Minibinder design against a Desulfurococcus mucosus dinitrogenase iron-molybdenum cofactor biosynthesis domain-containing protein

Target sequence: MKYVLITVRDDEVSSFEAAEKLLVYDVEEGRPVKSLGRPVTPDLLEDVVEEYDAWVLFTRGITRENREPVEEAGIKIVETRAGSVVDVVKEFFTW

Starting binder sequence: QQQQRRRRRRALRALLSFMLDMMQLFEEELEKEAAKGGGKKESALVKALLSAFKIALNMLFRYLAREERRQQ

The 72-residue binder meets the target with two helices. Helix 1 crosses the target's Trp55, Val56, Val78 and Phe92, with salt bridges to Asp53, Lys76 and Arg81. Helix 2 lies against the target's two ends, around Met1 and Phe93, and reaches its Glu28. All structures and outcomes here are computed, and none is measured. Each mutant is made from, and compared with, the best design so far, called the template.

Mutant 1. R10E reverses the charge of a helix 1 arginine that has no steady contact with the target. The modelled interface is essentially unchanged, and the template stays. Glutamate finds no lasting partner either, which probably explains the tolerance.

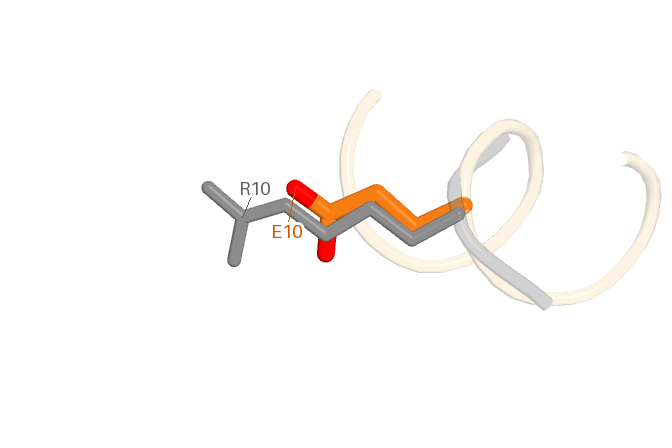
R10E, with no target residue near enough to draw; close-ups show the old side chain in gray, the new in orange and target residues in blue. Only one of the repeated predictions is pictured each time, with dashes for its possible hydrogen bonds; some don't hold up in repeat predictions, and the text doesn't count them.

Mutant 2. Q24R replaces a helix 1 glutamine that rests on target Val78 and hydrogen-bonds to the backbone of Glu79. The mutant performs about as well in silico and is not kept. Arginine only grazes target Glu79, and binder Asn58 loses its hydrogen bond to the target's Phe93 backbone, so neither original bond seems essential.

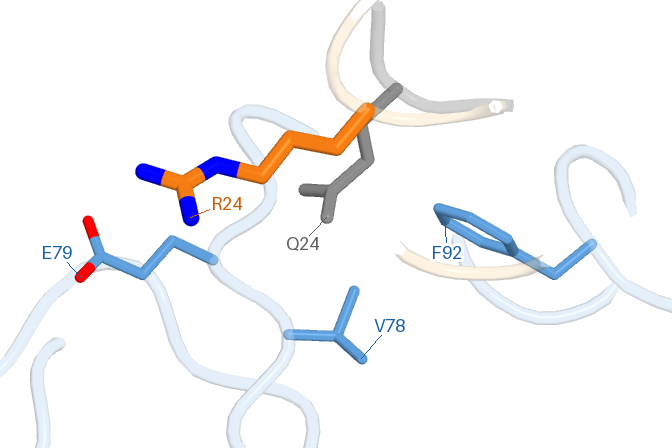
Q24R with target Val78, Glu79 and Phe92.

Mutant 3. N58E alters the helix 2 asparagine that bonds to the backbone of target Phe93 and lies against Trp95. The change is predicted to destabilize the complex and is dropped. No reliable pose emerges, but glutamate, unlike asparagine, cannot donate a side-chain hydrogen bond to a backbone carbonyl, which may matter here.

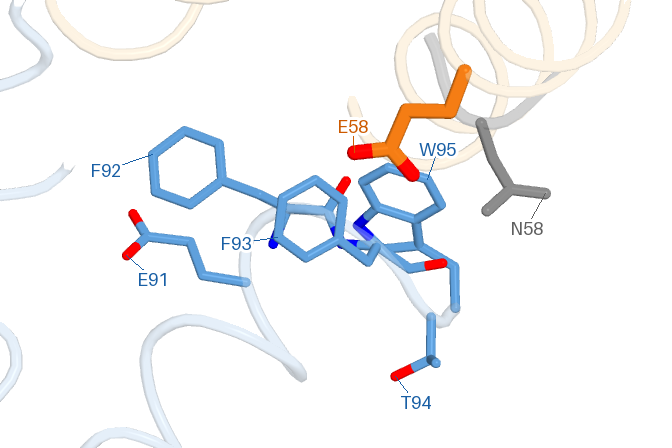
N58E overlaid on the template's pose, with target Glu91, Phe92, Phe93, Thr94 and Trp95.

Mutant 4. M23T shortens a helix 1 side chain that touches target Phe92. The prediction hardly moves, so methionine stays. Threonine reaches the same ring, suggesting that this contact does not need a long side chain.

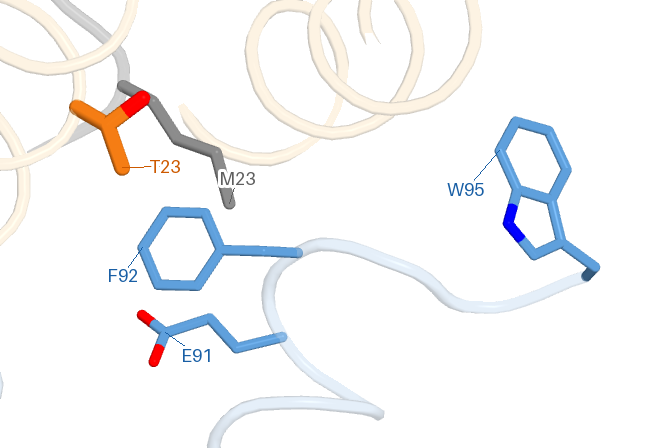
M23T beside target Glu91, Phe92 and Trp95.

Mutant 5. I55R puts a charge on helix 2, where isoleucine just brushes target Trp95. The mutant comes out level with the template in silico and is set aside. Its placement is uncertain, so the tie says little about how arginine fits.

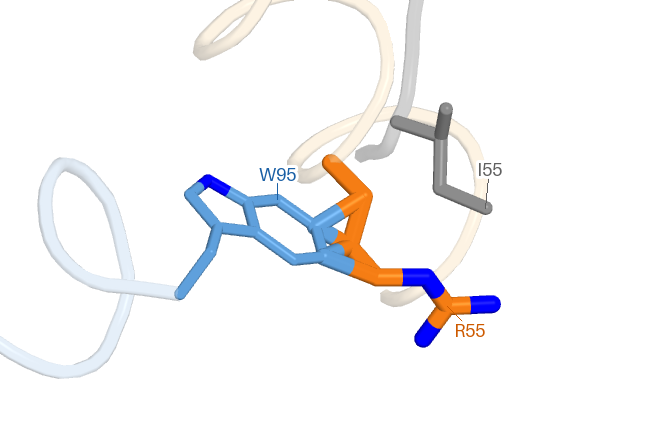
I55R near target Trp95.

Mutant 6. R13K swaps a helix 1 arginine that pairs with target Asp53 and lies on Trp55. No clear gain or loss is predicted, and arginine remains. Lysine preserves the charge, but without a dependable pose it is unclear whether it preserves the contacts.

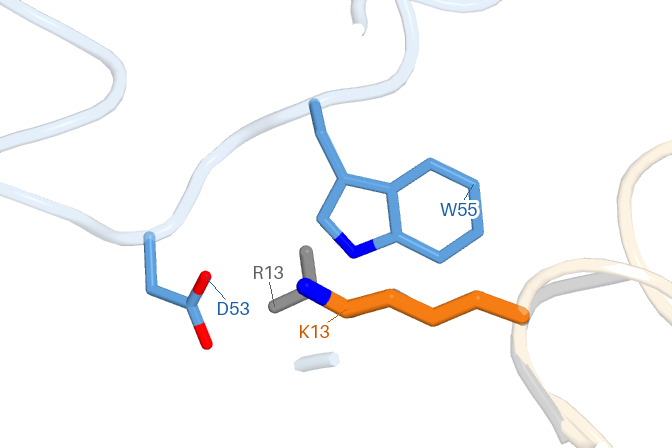
R13K with target Asp53 and Trp55.

Mutant 7. K54R changes a helix 2 lysine in marginal contact with target Glu91 and Trp95. The modelled interface is about as good as before, and the template stands. Arginine settles against target Glu91 and bonds to its backbone, while binder Asn58 loses its bond to target Phe93. The two effects may cancel.

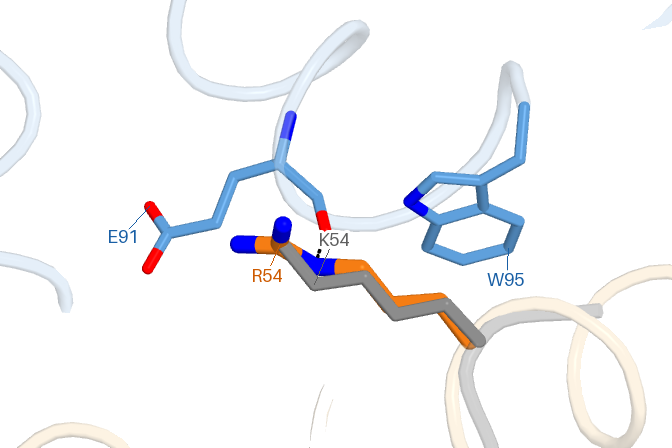
K54R next to target Glu91 and Trp95.

Mutant 8. L20S puts a small polar residue in place of the helix 1 leucine that nestles against target Val56, Val78 and Phe92. This mutant underperforms in silico and is discarded. Its pose is unresolved, though serine would presumably leave that hydrophobic patch poorly covered.

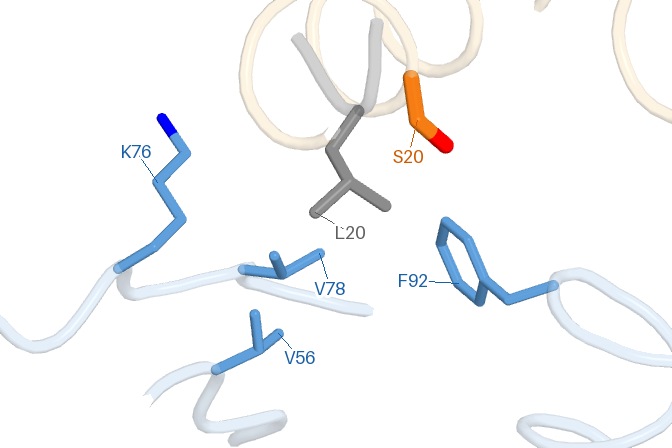
L20S overlaid on the template's pose, with target Val56, Lys76, Val78 and Phe92.

Mutant 9. S17E adds a negative charge to helix 1, where serine touches target Lys76. The modelled interface deteriorates, so serine is retained. The structure is too uncertain to show why. Glutamate may be too large here, or may repel binder Asp21, which already pairs with that lysine.

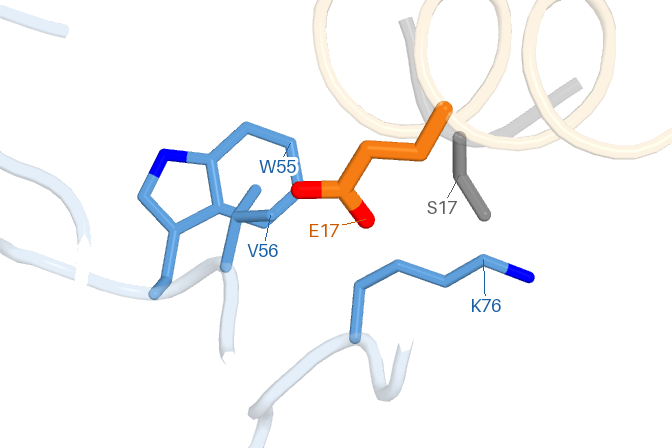
S17E overlaid on the template's pose, with target Trp55, Val56 and Lys76.

Mutant 10. Q24V replaces the glutamine that contacts target Val78 and the Glu79 backbone with a short hydrophobic residue. The change is predicted to stabilize the complex greatly, and the mutant becomes the template. Valine leans on target Phe92. On helix 2, binder Lys54 gains contact with that ring and bonds to the target's Lys90 backbone, and binder Arg62 bonds to the Thr94 backbone. Binder Asn58 gives up its Phe93 bond and Trp95 contact. Valine probably extends the nonpolar surface around target Phe92 and lets the target's tail seat differently.

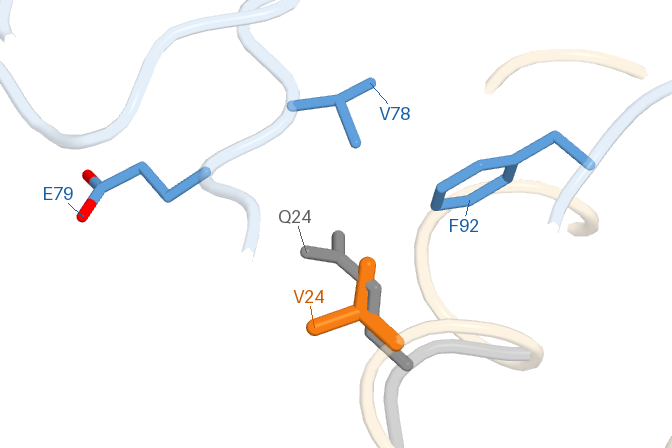
Q24V with target Val78, Glu79 and Phe92.

Mutant 11. L20F enlarges the leucine that sits on target Val56, Val78 and Phe92. The mutant underperforms by a wide margin in silico and is not carried forward. No trustworthy pose is available to explain this. The ring may not be accommodated in this particular template.

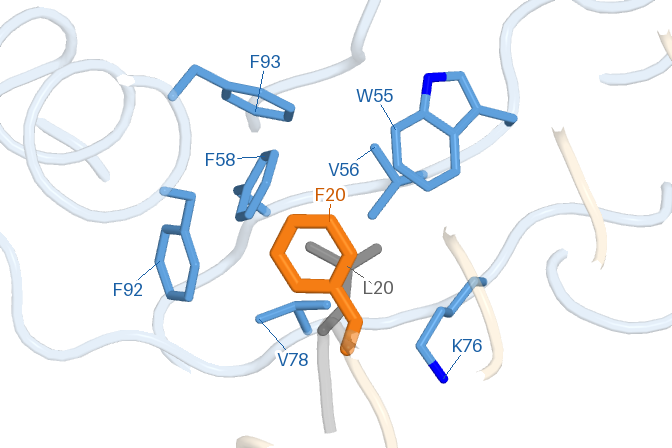
L20F among target Trp55, Val56, Phe58, Lys76, Val78, Phe92 and Phe93.

Mutant 12. E31D, F61W and A65R come together. On helix 1, Glu31 forms a salt bridge with target Arg81. On helix 2, Phe61 touches target Met1 and Phe93, and Ala65 touches Met1. The modelled interface improves, and all three changes enter the template. Asp31 keeps the salt bridge and also lies against target Arg81. Trp61 retains the old contacts, adds target Val27 and Glu28, and bonds to the Met1 backbone. Arg65 pairs with target Glu28, although it sits against the like-charged Lys2. Binder Lys54 leaves target Phe92. Broader packing and the new ion pair could both help, but no single change can be credited.

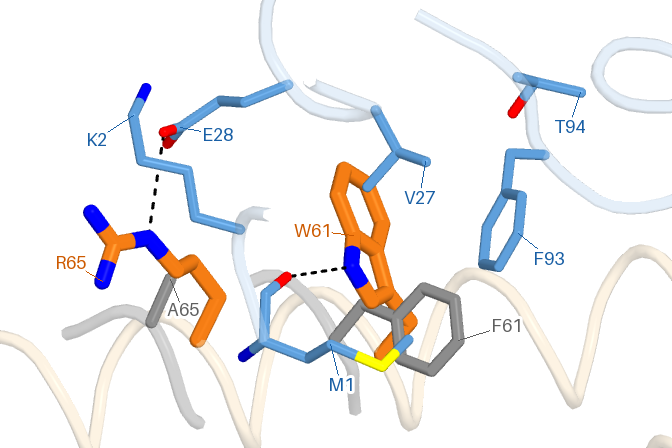
F61W and A65R with target Met1, Lys2, Val27, Glu28, Phe93 and Thr94.

Mutant 13. N58D changes an asparagine that now bonds to the backbones of target Phe92 and Thr94 and to the Thr94 side chain, while touching Phe93 and Thr94. The complex is predicted to be less stable, so asparagine stays. Aspartate keeps only the side-chain bond, and binder Arg62 loses its bond to the target's Thr94 backbone. With N58E, this suggests that the position needs a neutral hydrogen-bond donor.

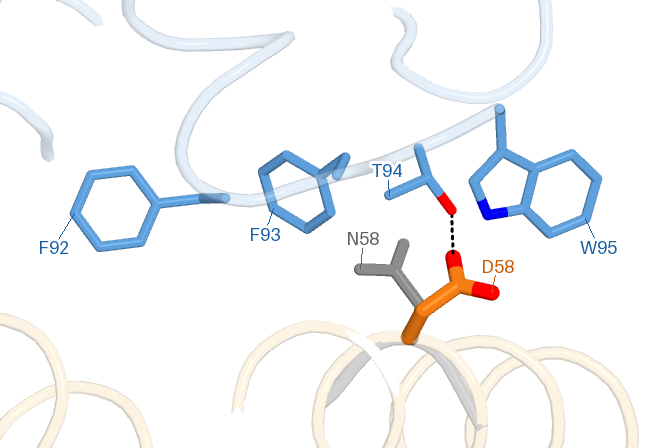
N58D beside target Phe92, Phe93, Thr94 and Trp95.

Mutant 14. E68K reverses a helix 2 glutamate that bonds to the backbone of target Met1 but lies near the like-charged Asp53. The template outperforms this mutant in silico and is retained. Lysine touches target Asp53 without a salt bridge and loses the Met1 bond, while binder Asn58 and Arg62 each lose a bond to target Thr94. Holding the target's amino end may matter more than relieving the repulsion.

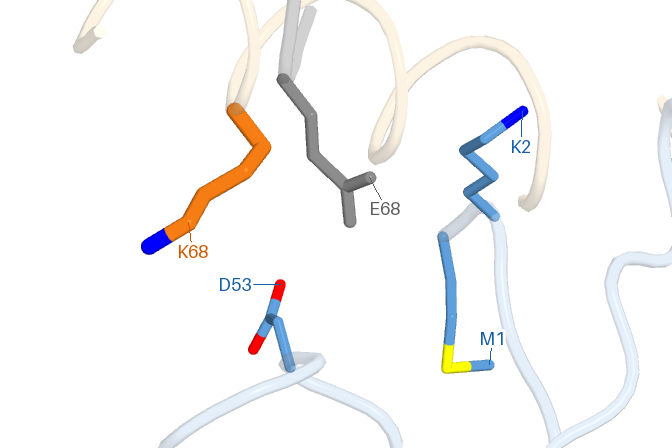
E68K with target Met1, Lys2 and Asp53.

Mutant 15. K54Y substitutes an aromatic ring for the lysine bonded to the target's Lys90 backbone. The modelled interface deteriorates, and the change is dropped. Tyrosine rests on target Glu91 without that bond, and binder Val24 and Glu27 come away from target Phe92 and Glu91, respectively. Lysine, like the arginine tolerated earlier, is probably better suited to reaching backbone carbonyls here.

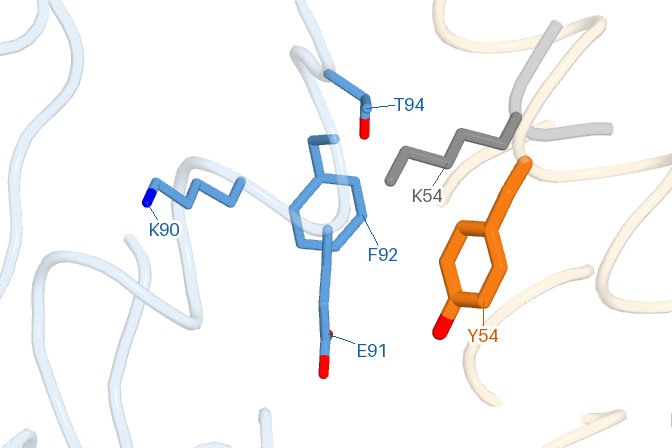
K54Y near target Lys90, Glu91, Phe92 and Thr94.

Mutant 16. L57I alters a helix 2 leucine lying against target Phe92. It is predicted to destabilize the complex, so leucine remains. Isoleucine scarcely reaches the ring, and binder Arg62 loses its bond to the target's Thr94 backbone. Branching close to the main chain may fit this spot less well.

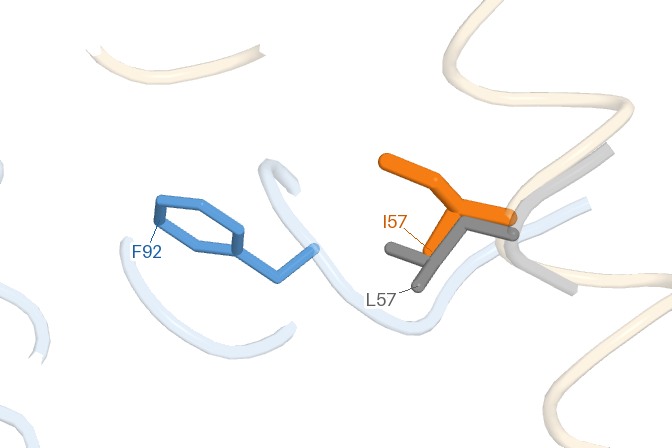
L57I with target Phe92.

Mutant 17. L20F is made again, on a template that now includes Asp31, Trp61 and Arg65, with leucine still touching target Val56, Val78 and Phe92. The mutant outperforms the template in silico and replaces it. Phenylalanine keeps those contacts and adds target Phe58. Binder Trp61 leaves target Glu28 and reaches Val4 and Val56, while binder Leu57 loses target Phe92. Since the same change fared much worse in mutant 11, its benefit appears to depend on the intervening changes. Trp61 is a plausible partner because both rings touch target Val56, but its role is not isolated.

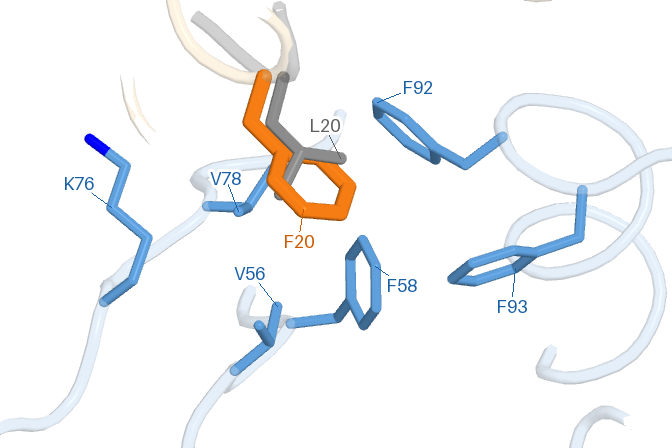
L20F among target Val56, Phe58, Lys76, Val78, Phe92 and Phe93.

Mutant 18. L64A trims a helix 2 leucine that touches target Met1. The modelled interface improves, and the mutant becomes the template. Alanine still meets target Met1. Binder Glu27 gains contact with target Arg81, binder Leu57 returns to target Phe92, and binder Asn58 regains a bond to target Thr94, while binder Ser17 loses one to target Lys76. Less bulk may let the helices settle, though the local contact does not explain the gain.

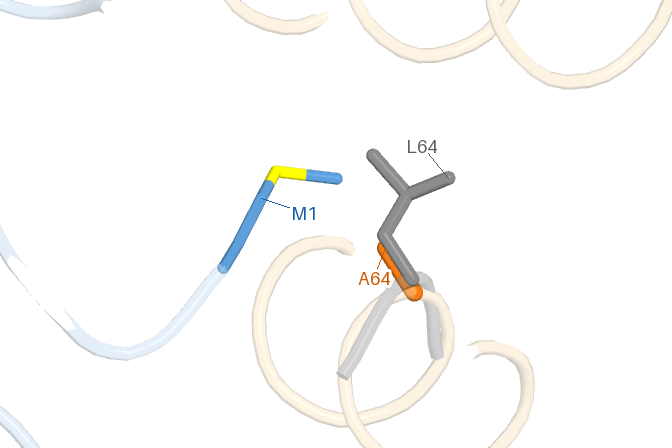
L64A beside target Met1.

The best design carries L20F, Q24V, E31D, F61W, L64A and A65R. It far outperforms the starting binder in silico, and its interface is predicted with confidence.

Final binder sequence: QQQQRRRRRRALRALLSFMFDMMVLFEEELDKEAAKGGGKKESALVKALLSAFKIALNMLWRYARREERRQQ

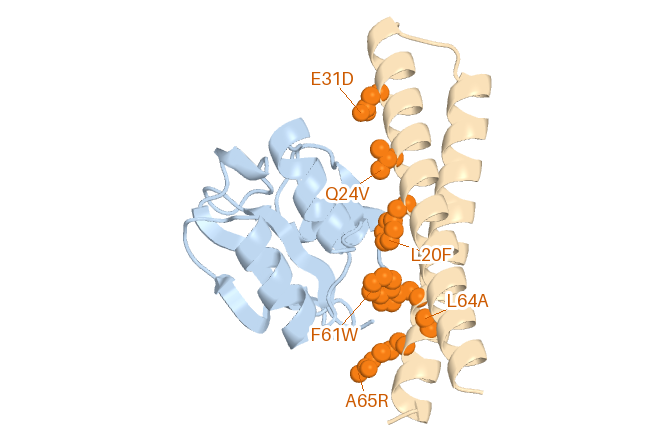
The whole final complex, with the target in pale blue, the binder in pale orange and side chains that differ from the start as orange spheres.

Against this target, the predictions favor a hydrophobic center. Binder Phe20 covers target Val56, Phe58, Val78, Phe92 and Phe93, and binder Trp61 covers the adjoining surface out to Met1. Phenylalanine at 20 is favored only once Asp31, Trp61 and Arg65 are present. Around target Phe92, the binder does best with valine at 24 and leucine at 57, and alanine suffices at 64 beside target Met1.

At the target's chain ends, the predictions favor hydrogen bonds to the backbone, supplied by binder Lys54, Asn58 and Arg62 at the tail and by Trp61 and Glu68 at Met1. Modelled salt bridges line the rim, although their individual value is not established: binder Arg9 and Arg13 meet target Asp53, binder Asp21 meets Lys76, binder Asp31 meets Arg81, and binder Arg65 and Arg69 meet Glu28. The binder residues to avoid, by these predictions, are glutamate at 17, serine at 20, tyrosine at 54, isoleucine at 57, either acid at 58 and lysine at 68.